A binder for bS20, a protein of the small subunit of the bacterial ribosome, faces a mixed surface. The site here was largely helical, with leucine, valine and alanine lying among acidic and basic side chains. The chemical problem was to cover the greasy parts without leaving nearby charges short of partners or water.

The target sequence: MPHNKSCKKRVKTNEVRRQRNAARGSRMRHTLRDSRTMVQGATEALGDEQLGQVQLTAALLDRMHSKGLIHRNKAARLKSRLVRQAAAAGKN

The starting binder, a nanobody: QVQLVESGGGLVQAEGSLRLSCLVSGDISDNAFMGWYRQAPGKQREFVARILGDDATQYADSVRGRFTISKDNSKKTLYLQMGSLQPEDTAVYYCRLLGFGAYWGQGTQVTVSS

Modelled complex:
């Protein structure tokens, strides 16, 4: 008689959640690095496609905060710095 | 699911001023980047001004110092204050949301007479 079915279900559910959160963290760090590299390497003002990438990164940071994976202050600081750098990219 | 409605265009004399508005409806991210673009007859649509986040702005060189982009988040409205207008500013002006595909309004005509 399997008396631990509820316990096994909870362990599987916790493992799925843990794997999902780790993947989200890795995706966040990769996406942020790509956007910073693009912005810091720019020699001219960013175009619409590049700014779209910055916006998607900012939205990802907000979702990571909403999911409790990063603190509000960290999300705000990372967004503000990225957006300011993107707006200033190129000569000026 | 997002709609953009421009208003405030019209006919104005050279050196005059206009204020364009773009009412945004629907469910949009607080991270939405917004801008104004324009298309003169026979020309490609060109960038005019953008606002990124709360207050990071960019302007095309041809309008810097004459136009001011702003937004009011409580009214979900994007503005373009246009001053020192010249006949070369004659165009259909479009509001855009970046990062959500090609969300464009229908445009508002601005005509500057000499």
């Amino acid at each position: 008689m399997p008396h631990n079915k509820s316990c096994k279900k909870r362990v599987k559910t916790n493992e799925v959640r843990r794997q999902r959160n780790a993947a989200r963290g890795s995706r966040m760090r990769h996406t942020l690095r790509d956007s910073r590299t693009m912005v810091q390497g720019a020699t001219e003002a960013l175009g619409d496609e590049q700014l779209g990438q910055v916006q998607l990164t900012a939205a990802l940071l907000d979702r990571m905060h909403s999911k409790g994976l990063i603190h509000r202050n960290k999300a705000a600081r990372l967004k503000s710095r990225l957006v300011r750098q993107a707006a200033a990219a190129g000569k000026n | 699911q997002v709609q953009l409605v421009e208003s405030g265009g019209g006919l104005v004399q050279a050196e005059g001023s206009l204020r364009l508005s773009c009412l945004v409806s629907g469910d949009i991210s607080d991270n939405a980047f917004m801008g104004w673009y324009r298309q003169a007859p026979g020309k490609q649509r060109e960038f005019v001004a953008r606002i990124l986040g709360d207050d990071a702005t960019q302007y095309a060189d041809s309008v810097r110092g004459r136009f001011t982009i702003s937004k009011d988040n409580s009214k979900k409205t994007l503005y373009l204050q246009m001053g020192s207008l010249q006949p070369e500013d004659t165009a259909v002006y479009y509001c855009r949301l970046l990062g959500f595909g090609a969300y464009w309004g229908q445009g508002t005509q601005v005509t500057v007479s000499s």

Residues are numbered sequentially along each chain, not by an antibody scheme. All structures and binding outcomes here came from computation, with nothing measured. Each design was built on, and compared with, the best one so far, called the parent.

## Arginine 96 to lysine

Our calculations indicated that mutating arginine 96 to lysine, in the binder's CDR3 loop, was neutral toward complex formation. Arg96 had lain against the target's Asp48 and formed a salt bridge with it. Lysine kept the bridge without the packing, suggesting that either cation served about equally well. The parent stayed.

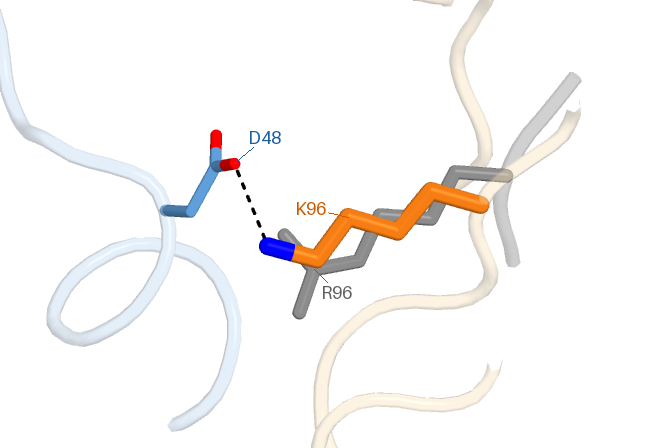
Arginine 96 to lysine beside the target's Asp48, with the old side chain in gray, the new one in orange and the target in blue. In every panel, a dashed line is a polar contact in that particular model; the text follows the consensus of the predictions, so the two can differ.

## Asparagine 31 to arginine

With asparagine 31 changed to arginine in CDR1, predicted binding was on a par with the parent's. Asn31 had touched the target's Ala58 and hydrogen-bonded to Asp62, Lys79 and, through the backbone, Gln55. Arginine gave these up and put its positive charge near Lys79. The contacts did not explain why this cost so little, and the mutation was not kept.

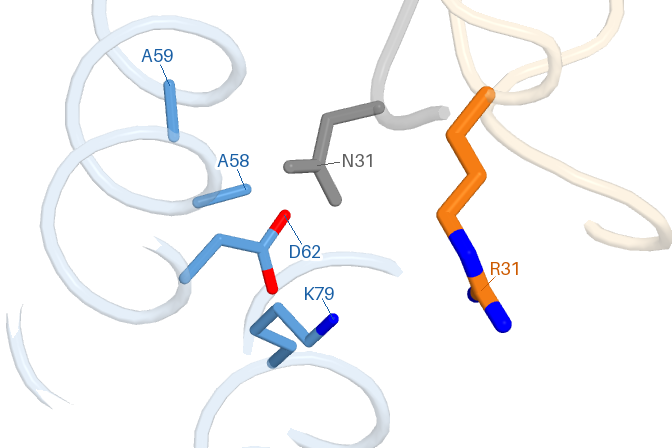
Asparagine 31 to arginine, with the target's Ala58, Ala59, Asp62 and Lys79.

## Glycine 53 to glutamate

Changing glycine 53 to glutamate in CDR2 greatly weakened the modelled complex. Gly53 had only grazed the target's Val83, and the mutant could not be placed on the target with confidence. There may have been no room for a charged side chain beside that valine, or the loop may have needed glycine's flexibility. Glycine stayed.

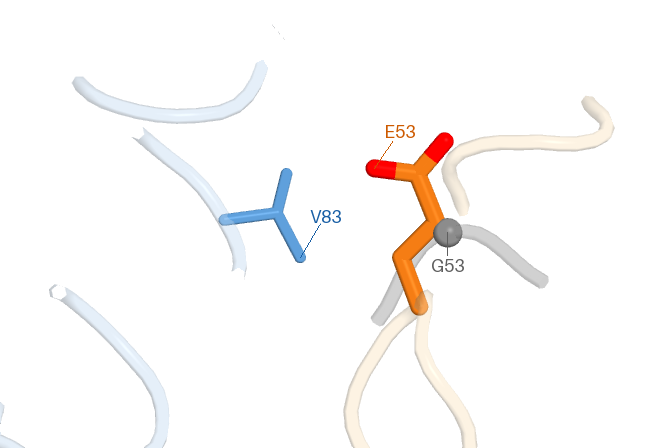
Glycine 53 to glutamate, near the target's Val83.

## Asparagine 31 to phenylalanine

After asparagine 31 was mutated to phenylalanine, the binder was expected to grip about as tightly as the parent. The ring rested on the target's Ala58 and Lys79 in place of asparagine's hydrogen bonds. In CDR3, Phe100 settled against the target's Gln55, while Gly99 lost its backbone bond to it. Packing seemed an even trade for polar contacts, and the parent was retained.

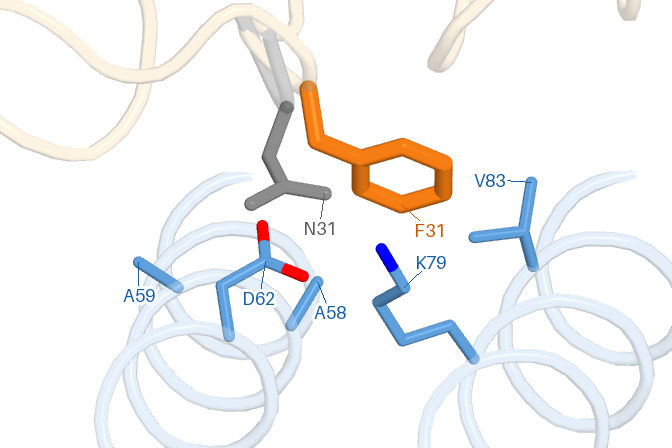
Asparagine 31 to phenylalanine, with the target's Ala58, Ala59, Asp62, Lys79 and Val83.

## Aspartate 54 to phenylalanine

In silico, aspartate 54 to phenylalanine in CDR2 looked like an upgrade. Asp54 had found no lasting partner, whereas the ring lay across the target's Lys79, Ser80 and Val83, with a backbone hydrogen bond to Arg84. The binder's Ala56 also met Arg84, although Asn31 let go of the target's Ala58, Asp62 and Lys79.

Lysine and arginine carry their charges on long hydrocarbon stems, so together with a valine they can offer a good seat for a ring. That probably accounted for the gain. This design became the parent.

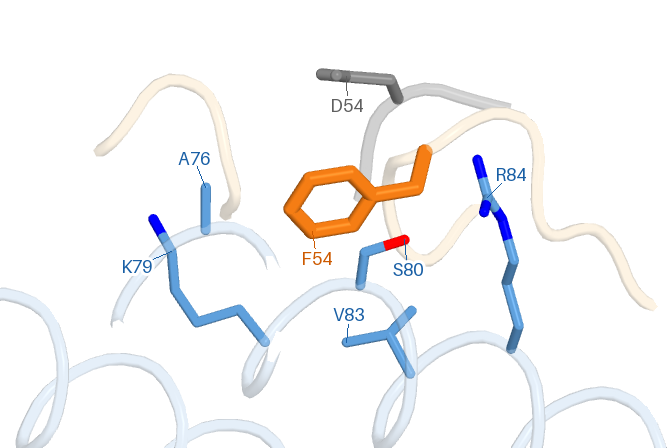
Aspartate 54 to phenylalanine, with the target's Ala76, Lys79, Ser80, Val83 and Arg84.

## Phenylalanine 54 to serine

With phenylalanine 54 mutated to serine, the binder was predicted to bind less readily. Serine held none of the ring's contacts, and the binder's Ala56 came away from the target's Arg84. Gains elsewhere, including a salt bridge from the binder's Asp55 to Arg84, apparently could not replace the buried surface. Phe54 stayed.

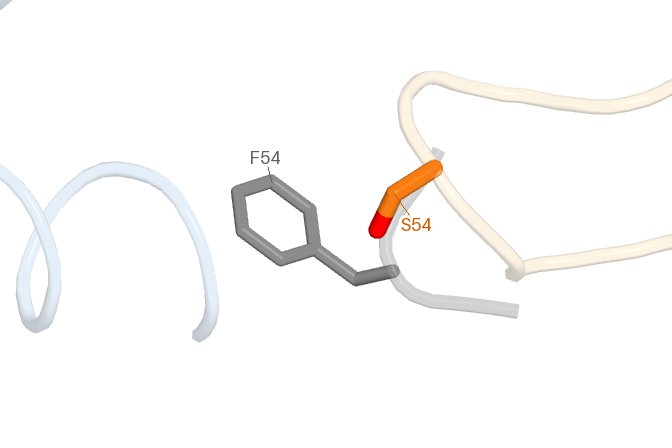
Phenylalanine 54 to serine, with the old binder laid onto the new pose and no target residue close enough to draw.

## Phenylalanine 54 to methionine

The calculations indicated that phenylalanine 54 to methionine disfavored complex formation. Although hydrophobic, methionine made no stable contact with the target patch from Lys79 to Arg84. A new hydrogen bond from the binder's Gln58 to the backbone of the target's Ala87 did not compensate. The patch seemed to need a flat, rigid side chain, and the parent stood.

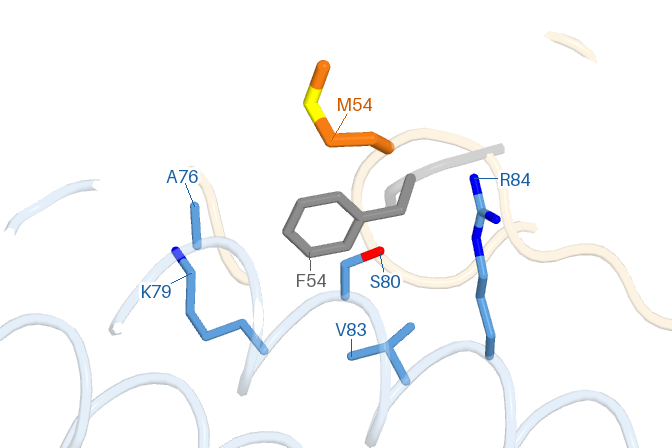
Phenylalanine 54 to methionine, with the target's Ala76, Lys79, Ser80, Val83 and Arg84.

## Phenylalanine 54 to tyrosine

For phenylalanine 54 to tyrosine, the computed result was parity with the parent. Tyrosine covered the target's Lys79, Ser80 and Val83 as before, and packed against Arg84 in place of the backbone hydrogen bond. This supported the idea that the ring was what mattered. With no clear gain, Phe54 was kept.

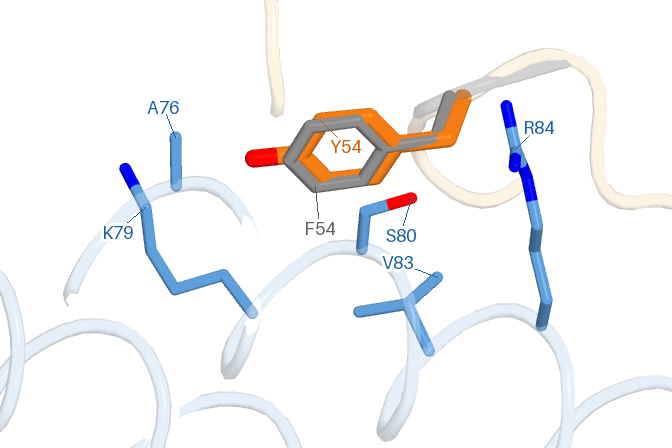
Phenylalanine 54 to tyrosine, with the target's Ala76, Lys79, Ser80, Val83 and Arg84.

## Phenylalanine 33 to arginine

Mutating phenylalanine 33 to arginine in CDR1 left the predicted complex far weaker. Phe33 had nestled against the target's Val54, Gln55 and Val83, with a backbone hydrogen bond to Gln55. With arginine, no reliable binding arrangement emerged. Burying a charge between valines was probably too costly, and the mutation was dropped.

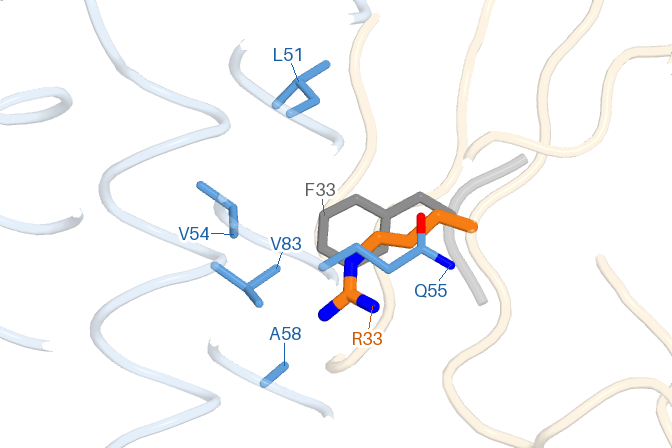
Phenylalanine 33 to arginine, with the target's Leu51, Val54, Gln55, Ala58 and Val83.

## Alanine 32 to glutamate

Once alanine 32 in CDR1 became glutamate, the modelled grip was about as tight as the parent's. Alanine had just brushed the target's Gln55. Glutamate hydrogen-bonded to it, and the binder's Asn31 regained its bond to the target's Asp62. Such bonds may do little more than replace those made with water. The parent was unchanged.

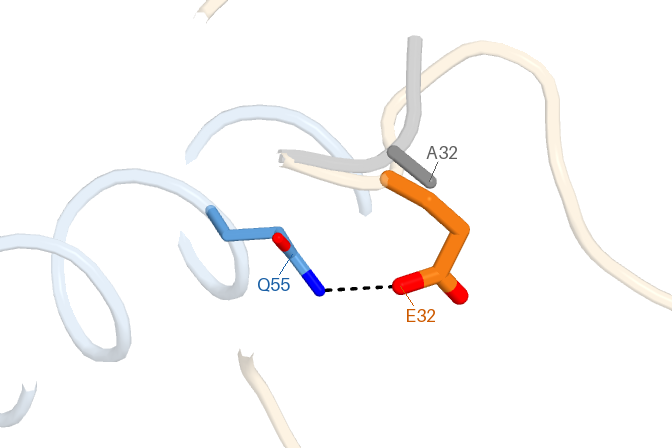
Alanine 32 to glutamate, beside the target's Gln55.

## Glutamine 58 to glutamate and glycine 99 to glutamine

Glutamine 58 to glutamate in CDR2 and glycine 99 to glutamine in CDR3, made together, looked like an improvement in silico. Gln58 had rested on the target's Ala87, while Glu58 only skimmed Ala45, Ala87 and Lys91. Gln99, like the glycine before it, scarcely reached the target's Gln55.

Elsewhere, the binder's Asn31 recovered contacts with the target's Gln55, Ala58 and Asp62, while its Tyr37 and Arg50 lost their hold on the target's Asp48. These shifts gave no clear explanation, and neither mutation could be credited alone. Both were carried into the new parent.

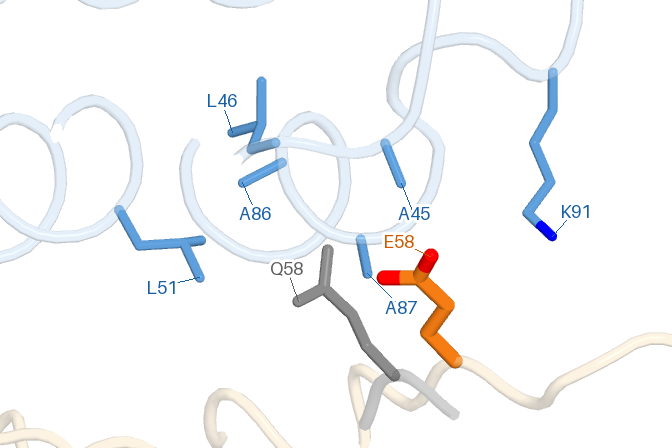
Glutamine 58 to glutamate, with the target's Ala45, Leu46, Leu51, Ala86, Ala87 and Lys91.

## Leucine 52 to isoleucine

With leucine 52 changed to isoleucine in CDR2, the binder was predicted to bind far less readily. Leucine had sat on the target's Ala86 and Ala87, and isoleucine shifted to Val83 and Ala87. Meanwhile, the binder's Phe54 lost its packing on the target's Lys79, Ser80 and Val83. Branching closer to the backbone may have pushed the loop, and its ring, out of place. Leu52 stayed.

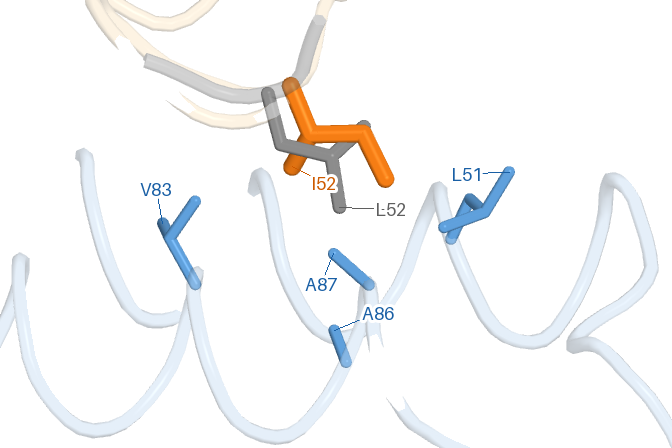
Leucine 52 to isoleucine, with the target's Leu51, Val83, Ala86 and Ala87.

## Alanine 56 to phenylalanine

According to the calculations, alanine 56 to phenylalanine in CDR2 worked against complex formation. Both side chains lay against the target's Val83 and Arg84, so the ring found no new partner. The contacts left the loss unexplained, though crowding was plausible. Alanine was retained.

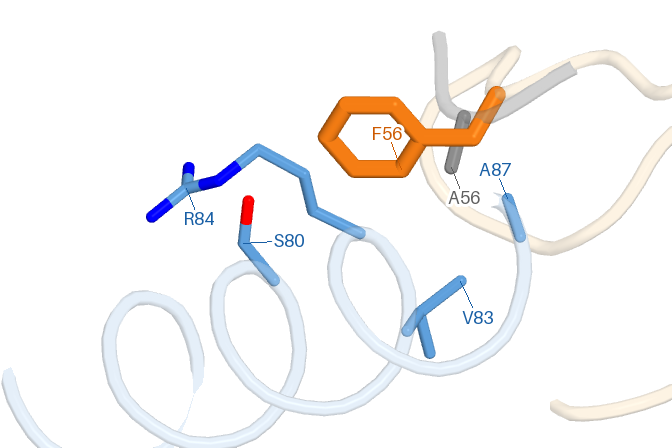
Alanine 56 to phenylalanine, with the target's Ser80, Val83, Arg84 and Ala87.

## Asparagine 31 to threonine

For asparagine 31 to threonine, the result was a large loss in predicted binding. Threonine kept the backbone bond to the target's Gln55 and the contact with Ala58, but lost the hydrogen bonds to Asp62 and Lys79. Arginine and phenylalanine had shed those bonds harmlessly in an earlier parent, so that loss alone was an incomplete explanation. Perhaps the bonds now mattered more, or threonine's branching strained the loop. Asn31 stayed.

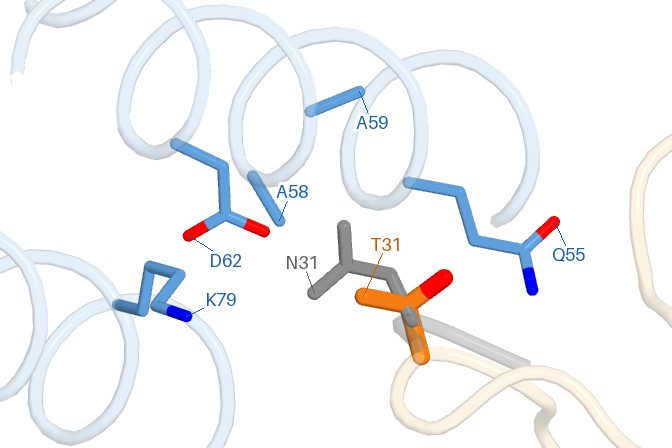
Asparagine 31 to threonine, with the target's Gln55, Ala58, Ala59, Asp62 and Lys79.

## Arginine 96 to tryptophan

Mutating arginine 96 to tryptophan strengthened the modelled complex. The salt bridge to the target's Asp48 gave way to a hydrogen bond, and the indole packed against both Asp48 and Leu51. The binder's Leu98 also closed in on Asp48, and its Glu58 on the target's Ala87. Tryptophan can donate a hydrogen bond while covering a hydrophobic neighbor, which probably gave it the edge over a cation. This design became the parent.

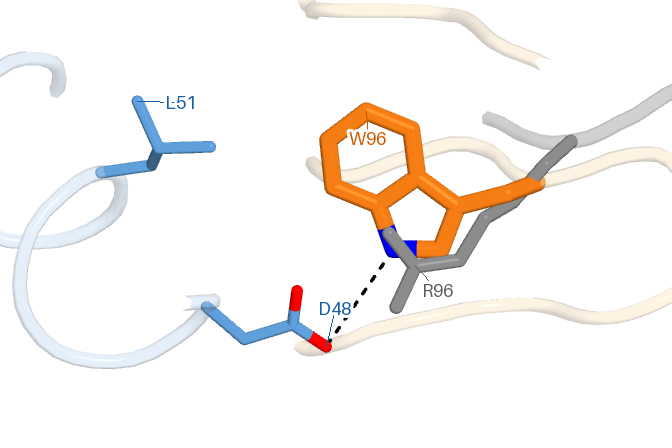
Arginine 96 to tryptophan, with the target's Asp48 and Leu51.

## Phenylalanine 54 to tyrosine, alongside Trp96

In this parent, phenylalanine 54 to tyrosine left the expected grip about the same. Tyrosine preserved the packing on the target's Lys79, Ser80 and Val83 and the backbone bond to Arg84. It added a hydrogen bond to Lys79, which brought no clear benefit, so Phe54 remained.

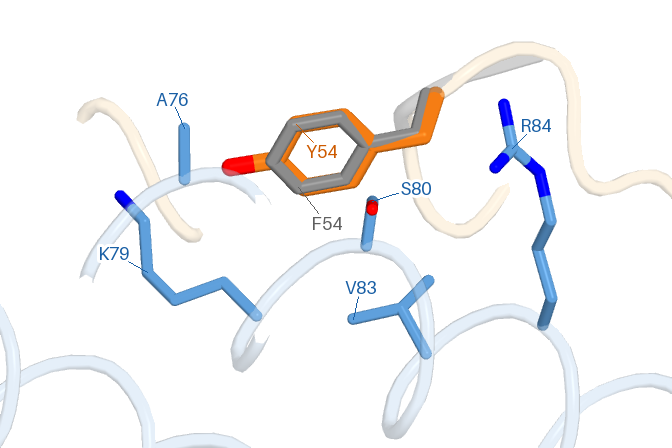
Phenylalanine 54 to tyrosine, with the target's Ala76, Lys79, Ser80, Val83 and Arg84.

## What the target asked for

The best design carried aspartate 54 to phenylalanine, glutamine 58 to glutamate, arginine 96 to tryptophan and glycine 99 to glutamine. It was predicted to bind far better than the starting nanobody, with a confidently modelled interface.

Its sequence: QVQLVESGGGLVQAEGSLRLSCLVSGDISDNAFMGWYRQAPGKQREFVARILGFDATEYADSVRGRFTISKDNSKKTLYLQMGSLQPEDTAVYYCWLLQFGAYWGQGTQVTVSS

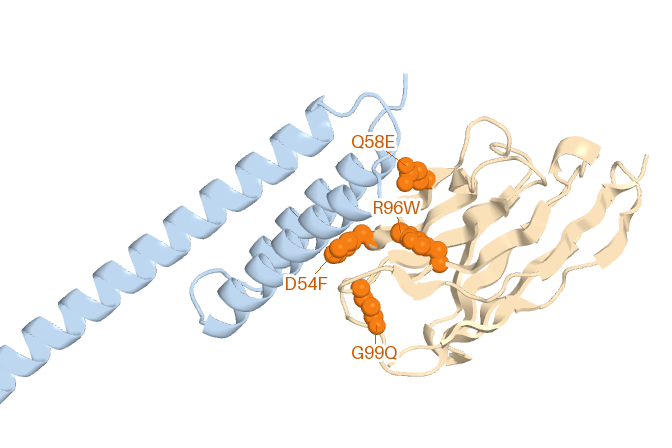
The final complex, with the target in pale blue, the binder in pale orange and the side chains that differ from the start as orange spheres.

The predictions favored aromatic side chains at the heart of the binder's interface: Phe33 against the target's Leu51, Val54, Gln55 and Val83, phenylalanine or tyrosine at 54 over the target's Lys79, Ser80 and Val83, and Trp96 on the target's Asp48 and Leu51. In CDR2 they favored a close fit, with Gly53 and Ala56 kept small and Leu52 resting on the target's Ala86 and Ala87. The binder's Asn31 supplied polar partners for the target's Gln55, Asp62 and Lys79. Its Arg50 and Leu98 helped cover the target's Leu51 but were never varied, and Glu58 and Gln99 were supported only as a pair.

On the binder, the predictions argued against arginine at 33, glutamate at 53, a ring at 56, the non-aromatic residues tried at 54, and the β-branched threonine at 31 and isoleucine at 52. Extra hydrogen bonds alone earned little, and the clearest computed gains came from seating a ring on the target's hydrophobic surface.